# Designing a minibinder against a PocR domain-containing protein

How does a small protein grip a surface that is largely charged and polar? This site on a PocR domain-containing protein from Desulfobacterales combines acidic loops and strands, several lysines and a small hydrophobic patch on a helix. A binder must make up for the water it displaces from polar groups while fitting the little nonpolar surface available.

Target sequence: MQLTDILPLEKWVEFEKDINSNYGLNAGVFDKDGNKVTQYANWGNRLCPVVKGNEKGRSAICAVANQNMLGQAKQTKQSVSEECDAGLVKFVSPIFVGDEFLGIASGCGRLLDTGEVDSFLINKLAGIDQEEVESLSSDINKITKGEVESVITYVEERINEIVSDFKK

Starting binder: GLSREERAAREQAERDAELARLKPIADRLTALVEDRFGPESIYVRPRMGKLMIKVIDPENAREIAAIANAFLAQQ

This is the structural model for those sequences.
């Protein structure tokens, strides 16, 4: 069963748009293999499009975080939140129909109040100049742990509605 | 339940306690590896209640990983 069997692709795009517009996050829906289901992209900051546009940055930072957190969410059947190697918060919520894992919904790209962008590590993993990273990071929006929990609750409720409507 | 201000204070205190516990461990591992393989051979920092460890020196990556694993087993 694929994610596009339970909801049309254009509705997954709307779902990503809703996460971005309501919470200012980079939003994505990914299948069980970690491939983004939509071609739609929204950005919550100026840094992440540069990191993801860099082949090394995408593979060493963004894909690593996504695959690790997808695996955790699949195994536990629970949402998970962490900081990616750039230092930005990321959450992943699993999508199940019954016991079948279909993929994840994800949001990232804001800073915890206690967090900071790791310009050194971004330089080492992606080769992006530290001064450029710092400049692109100057206006990244903060998010509290409580706000992350609220986003996860919202996303889980949307997923539950999608799955419930499909099973009708 | 806790007010918003009380939750924020608890979150900061938890972060401070986490850093107090993990920072010395991170510094000792960093010193151990950098003494042997040079500066910027490893990157270790507290993150989300754990140590985040990246091996930076690609030529010695297996040796550094082995040292880090043995070190952590003793903590």

All structures and effects described here come from computation, and none from experiment. Each step mutates the best design so far, called the reference. Residues numbered up to 75 belong to the binder, and all target residues discussed are numbered above 80.

## 1. E40K

With E40K on the binder, predicted affinity decreases relative to the reference. Glu40, in a binder loop, rests against target Phe120 and forms a salt bridge with Lys124. Lys40 holds neither contact, and binder Ile56 also loses Lys124. The likely cause is that a positive charge now sits where a negative one complemented the target. Glu40 stays.

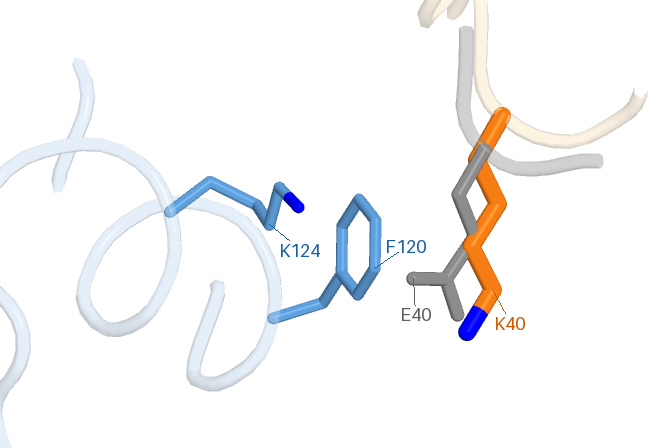
E40K beside target Phe120 and Lys124, with the old side chain in gray, the new one in orange and target residues in blue. Each close-up shows one of several predicted models, with close polar atoms joined by dashes; the text follows the consensus of the predictions, so the two can differ.

## 2. R45Q

With R45Q in place, the binder is predicted to underperform the reference. Arg45, on the binder's first strand, pairs with target Glu116 and Asp118, whereas neutral glutamine finds no lasting partner. Binder Arg47 switches its salt bridge from Asp85 to Asp118, apparently without making up the loss. Arg45 is retained.

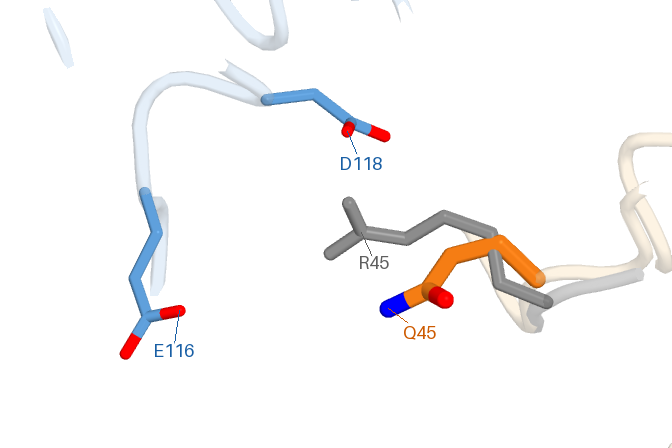
R45Q with target Glu116 and Asp118.

## 3. N69D

In the model, N69D seems inconsequential for binding. Position 69 lies on the binder's second helix, where neither asparagine nor aspartate steadily touches the target, which probably explains the indifference. The mutation is not kept.

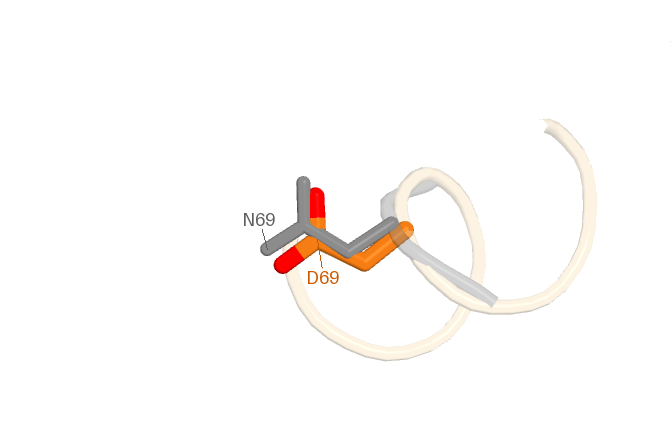
N69D, with no target residue near enough to draw.

## 4. R15H

Following R15H, computed affinity for the target increases over the reference. Both side chains lie against target Thr114 from the binder's first helix. Elsewhere, binder Arg45 loses its salt bridge to Glu116, and binder Glu11 comes near the like-charged Asp113. These contacts do not explain the gain. The His15 design becomes the reference.

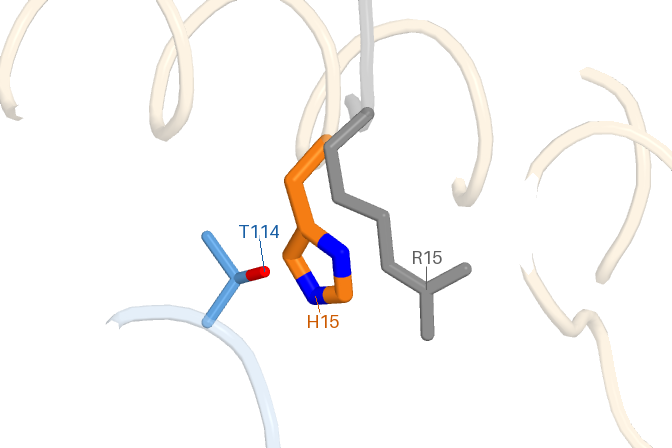
R15H with target Thr114.

## 5. R7E and I56F

With R7E and I56F together, affinity is expected to increase. Arg7 on the first helix has no stable partner, but Glu7 lies against target Thr144 and hydrogen-bonds to it. In a binder loop, Ile56 touches only Lys124, while the larger Phe56 also reaches Leu121. Either the new hydrogen bond or the wider nonpolar coverage could help, and both mutations are carried forward.

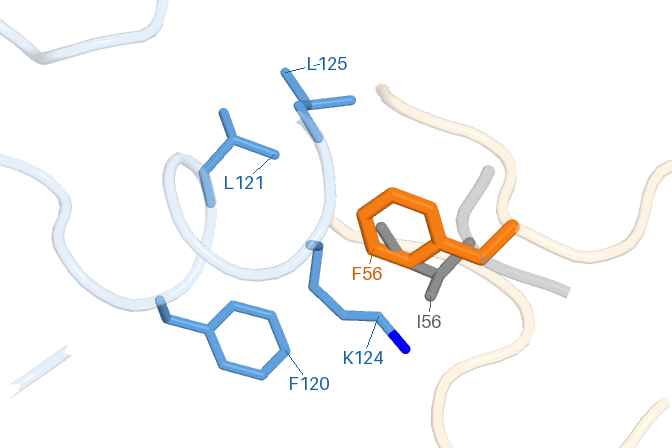
I56F with target Phe120, Leu121, Lys124 and Leu125.

## 6. L19H

Carrying L19H, the design is predicted to bind about as well as the reference. Neither residue at this first-helix position engages the target consistently. Binder Arg47 regains a hydrogen bond to the Cys84 backbone, with no evident benefit. Leu19 stays.

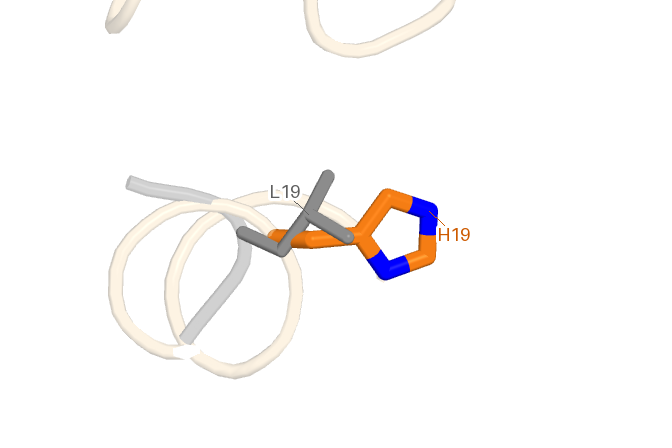
L19H, with no target residue near enough to draw.

## 7. H15D and L19H

For the variant with H15D and L19H, predicted affinity falls far below the reference. Asp15 trades the contact with target Thr114 for a salt bridge to Lys145, His19 only grazes Thr114, and the binder shifts on the target. Binder Arg4 loses its salt bridge to Glu147, and Glu11 loses its hold on Thr144 and the Lys145 backbone.

Since L19H alone is neutral, suspicion falls on Asp15 or on the combination. A new salt bridge may cost more than it earns if it draws a helix away from other partners. Both mutations are dropped.

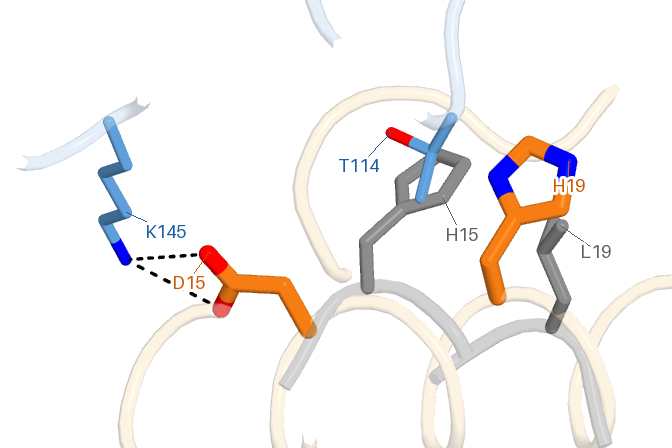
H15D and L19H with target Thr114 and Lys145, the old binder overlaid on the new pose.

## 8. H15D and Y43H

With H15D and Y43H in place, the modelled binder underperforms the reference. Asp15 again pairs with target Lys145, and the same Arg4 and Glu11 contacts disappear, which ties that rearrangement to the aspartate. On the first strand, His43 keeps the tyrosine's hydrogen bond to Asp118 and its packing against Asp118, Phe120 and Leu121. This step cannot apportion the loss, and neither mutation is kept.

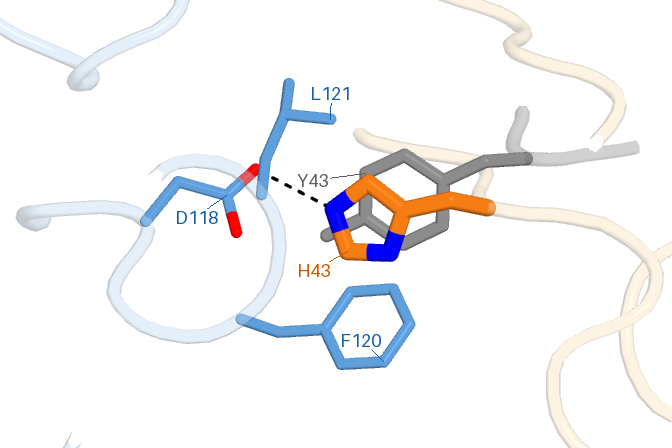
Y43H with target Asp118, Phe120 and Leu121.

## 9. L19H and Y43H

Placed in the reference, L19H and Y43H are predicted to be unfavorable to binding. Position 19 remains without a regular partner, and His43 meets the same target residues as Tyr43. The neutral result for L19H in step 6 makes Y43H the likelier cause. The reference stands.

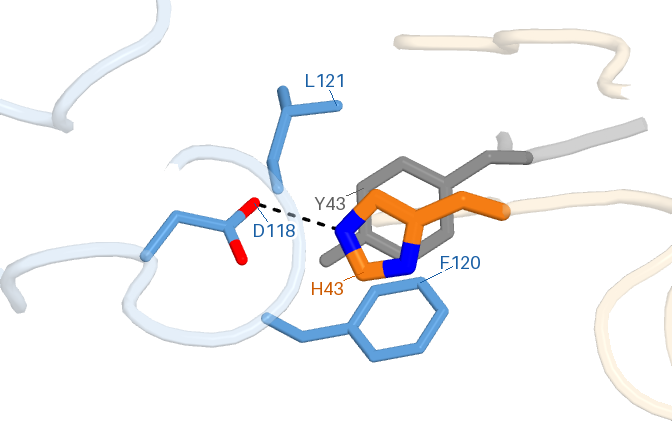
Y43H beside target Asp118, Phe120 and Leu121.

## 10. Y43H

Following Y43H alone, computed affinity decreases. This isolates the mutation, yet the contacts with target Asp118, Phe120 and Leu121 persist and so offer no explanation. Plausibly, the smaller, more polar imidazole covers the hydrophobic patch less well than the tyrosine ring does. Touching the same neighbors need not mean fitting them equally well. Tyr43 stays.

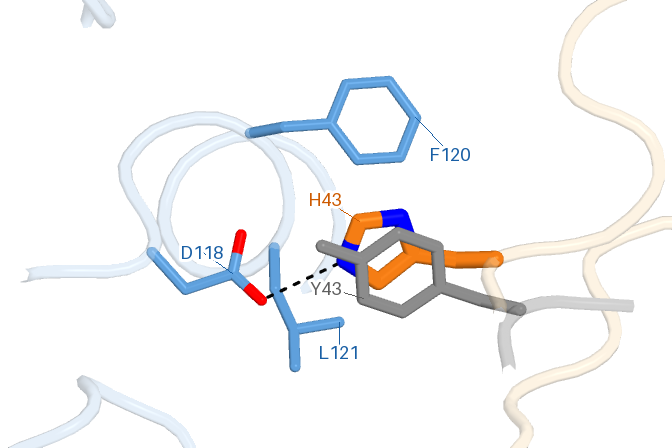
Y43H and the target residues Asp118, Phe120 and Leu121.

## 11. H15R and R47S

With H15R and R47S, affinity is expected to stay roughly put. Arg15 touches target Thr114 as histidine does. On the first strand, Ser47 hydrogen-bonds to Glu83 but gives up arginine's packing there and its salt bridge to Asp85. Binder Arg45 picks up hydrogen bonds to the Cys84 and Asp85 backbone, perhaps compensating. The two mutations could also offset each other, and neither is adopted.

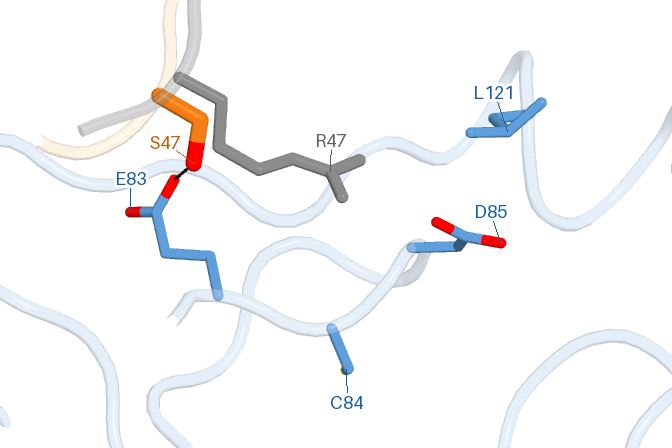
R47S with target Glu83, Cys84, Asp85 and Leu121.

## 12. D27E and Y43H

Carrying D27E and Y43H, the design is predicted to be a far weaker binder than the reference. Position 27, on the first helix, makes no lasting target contact in either form. His43 still hydrogen-bonds to Asp118 but now packs only against Phe120 and Leu121. Y43H probably contributes, though the contacts leave the size of the drop unexplained. Both are discarded.

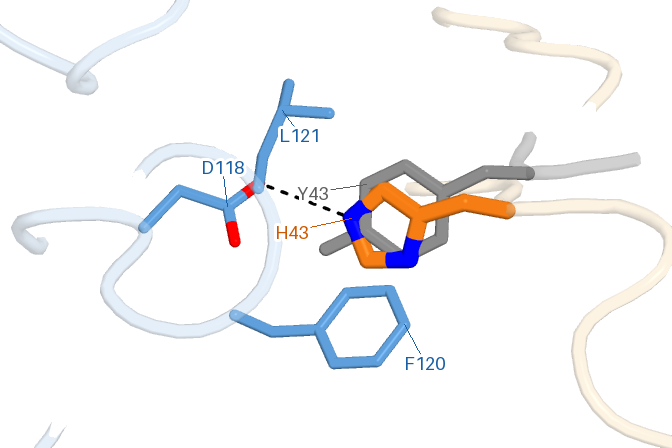
Y43H near target Asp118, Phe120 and Leu121.

## 13. V33I and Y43H

For the variant with V33I and Y43H, predicted affinity is lower than the reference. Neither valine nor isoleucine at position 33 of the first helix settles against the target. His43 loses its packing against Asp118 as in step 12, but the outcome resembles Y43H alone, so Ile33 offers no apparent rescue. The reference is unchanged.

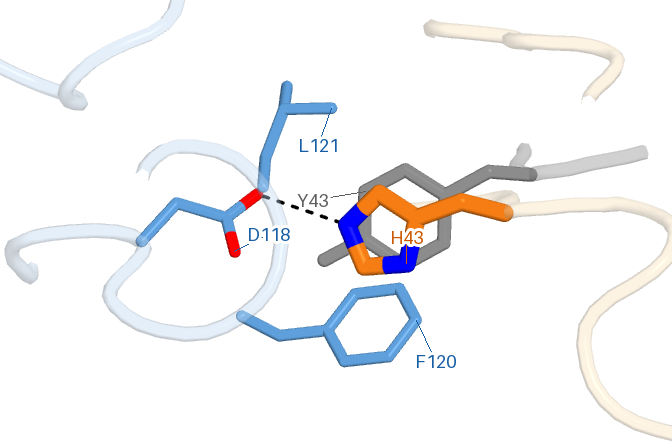
Y43H alongside target Asp118, Phe120 and Leu121.

## 14. E11D and K54H

With E11D and K54H in place, the binder is predicted to outbind the reference. The shorter Asp11, on the first helix, releases target Thr144 but keeps its packing and backbone hydrogen bond at Lys145, and remains near Asp113. Binder Glu14 gains a salt bridge to Lys145.

On the second strand, His54 replaces lysine's salt bridge to Asp85 with a hydrogen bond and touches Leu125 as well as Leu121. A polar ring may suit this border between acidic and hydrophobic surface, although neither mutation is tested alone. Both enter the reference.

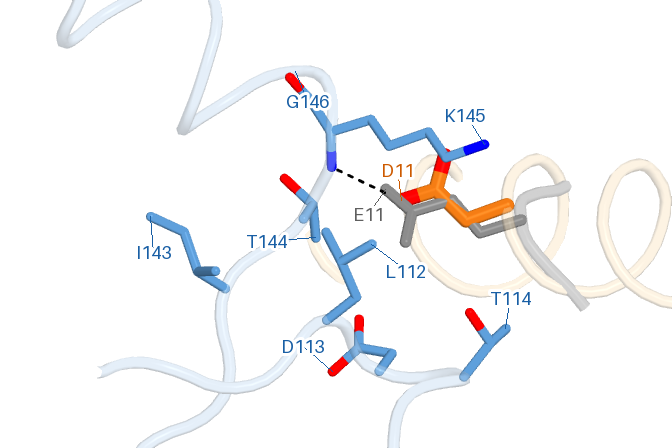
E11D with nearby target residues including Asp113, Thr144 and Lys145.

## 15. Y43N and M48I

In the model, Y43N with M48I is strongly unfavorable to binding. Asn43 loses the hydrogen bond to target Asp118 and only brushes Phe120 and Leu121. Ile48, in a binder loop, keeps methionine's contacts with Glu82, Glu83 and Leu112. Binder Arg47 also leaves Asp85 and the neighboring backbone for Asp118. Losing the aromatic ring is a plausible cause, but Ile48 may share in it. Neither is kept.

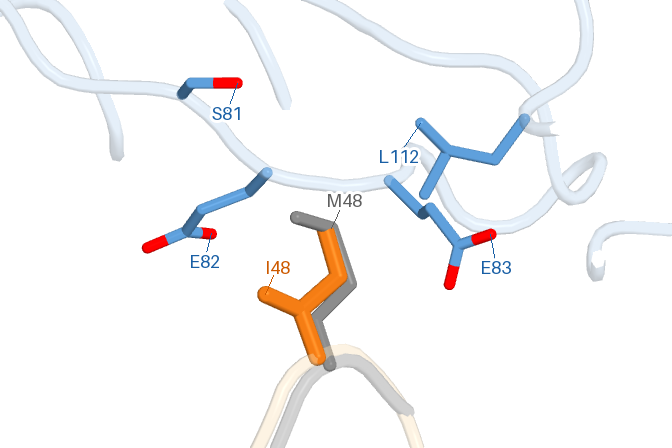
M48I with target Ser81, Glu82, Glu83 and Leu112.

## 16. M48R and H54L

Following M48R and H54L, computed affinity decreases sharply from the reference. Arg48 gains a salt bridge to target Glu82 but loses Glu83 and Leu112. Leu54 retains Leu121, loses Leu125 and has no side-chain group to hydrogen-bond with Asp85. Binder Asp11, Gln12 and Tyr43 also lose contacts. The new charge pair apparently cannot repay these losses, and both mutations are dropped.

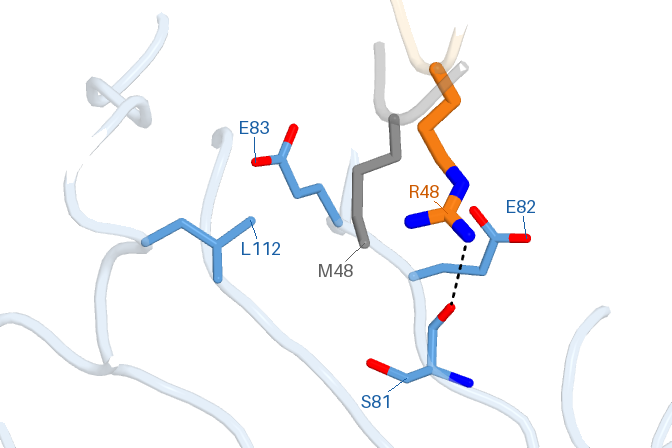
M48R with target Ser81, Glu82, Glu83 and Leu112.

## 17. R10Q and F56Y

With R10Q and F56Y, affinity is expected to fall steeply. Arg10 on the first helix only skims target Gly146, and Gln10 has no regular partner. Tyr56 keeps Lys124 but loses Leu121. The added hydroxyl may pull the ring off the hydrophobic patch, though the lost charge at position 10 could also matter. Arg10 and Phe56 stay.

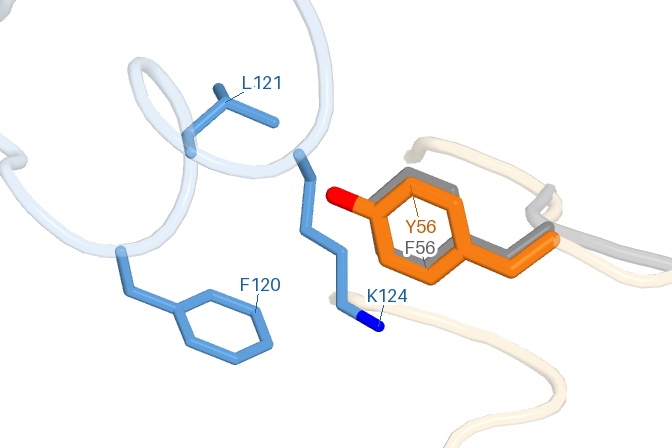
F56Y with target Phe120, Leu121 and Lys124.

## 18. M48K and H54K

Carrying M48K and H54K, the design is predicted to be a weaker binder than the reference. Lys48 touches target Glu82 and hydrogen-bonds to the Ser81 backbone but, like Arg48, loses Glu83 and Leu112. Lys54 restores the Asp85 salt bridge while giving up Leu125, and binder Phe56 slips off Leu121. Polar contacts again seem a poor exchange for nonpolar packing, so far as a paired change can show. Neither mutation is kept.

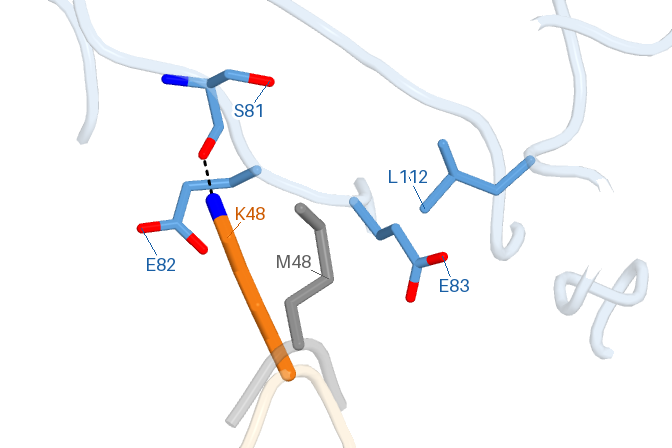
M48K with target Ser81, Glu82, Glu83 and Leu112.

## The final design

The best design is the one from step 14. It carries R7E, E11D, R15H, K54H and I56F, and is predicted to bind far better than the starting binder, with a confidently modelled interface.

Final binder: GLSREEEAARDQAEHDAELARLKPIADRLTALVEDRFGPESIYVRPRMGKLMIHVFDPENAREIAAIANAFLAQQ

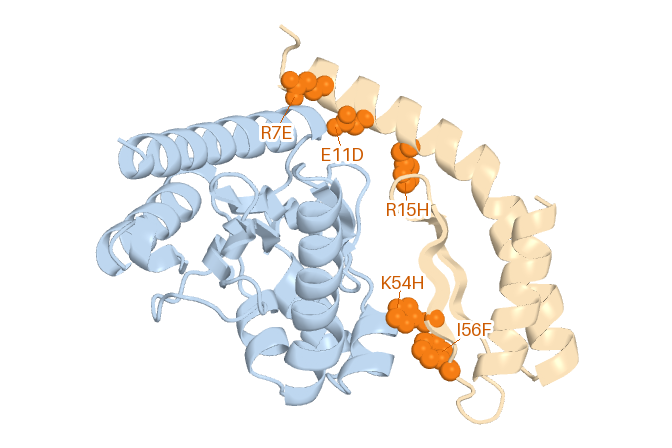
The final complex, with the target in pale blue, the binder in pale orange and side chains that differ from the start as orange spheres.

## What this target wants

The predictions favor rings over the target's hydrophobic patch of Phe120, Leu121 and Leu125. Binder Tyr43 has the firmest support: it combines packing with a hydrogen bond to Asp118, and every variant replacing it fares worse. Phe56 and His54 extend that coverage, with His54 also bonding to Asp85, although each arrives alongside another mutation.

Around the patch, the predictions favor complementary charges, with an acid at binder position 40 facing Lys124 and arginine at 45 facing the acidic loop around Glu116. Arg47 appears more negotiable. At 48, methionine's reach to Leu112 seems preferable to a positive charge, on the evidence of paired mutations only. Along the first helix, the favored design sets Glu7 against target Thr144, Asp11 and Glu14 against Lys145, and His15 against Thr114.

The models argue against reversing the charge at 40, neutralizing 45 or shrinking 43, and more tentatively against aspartate at 15, leucine at 54 and tyrosine at 56. They also suggest weighing any new salt bridge against the packing and hydrogen bonds it displaces.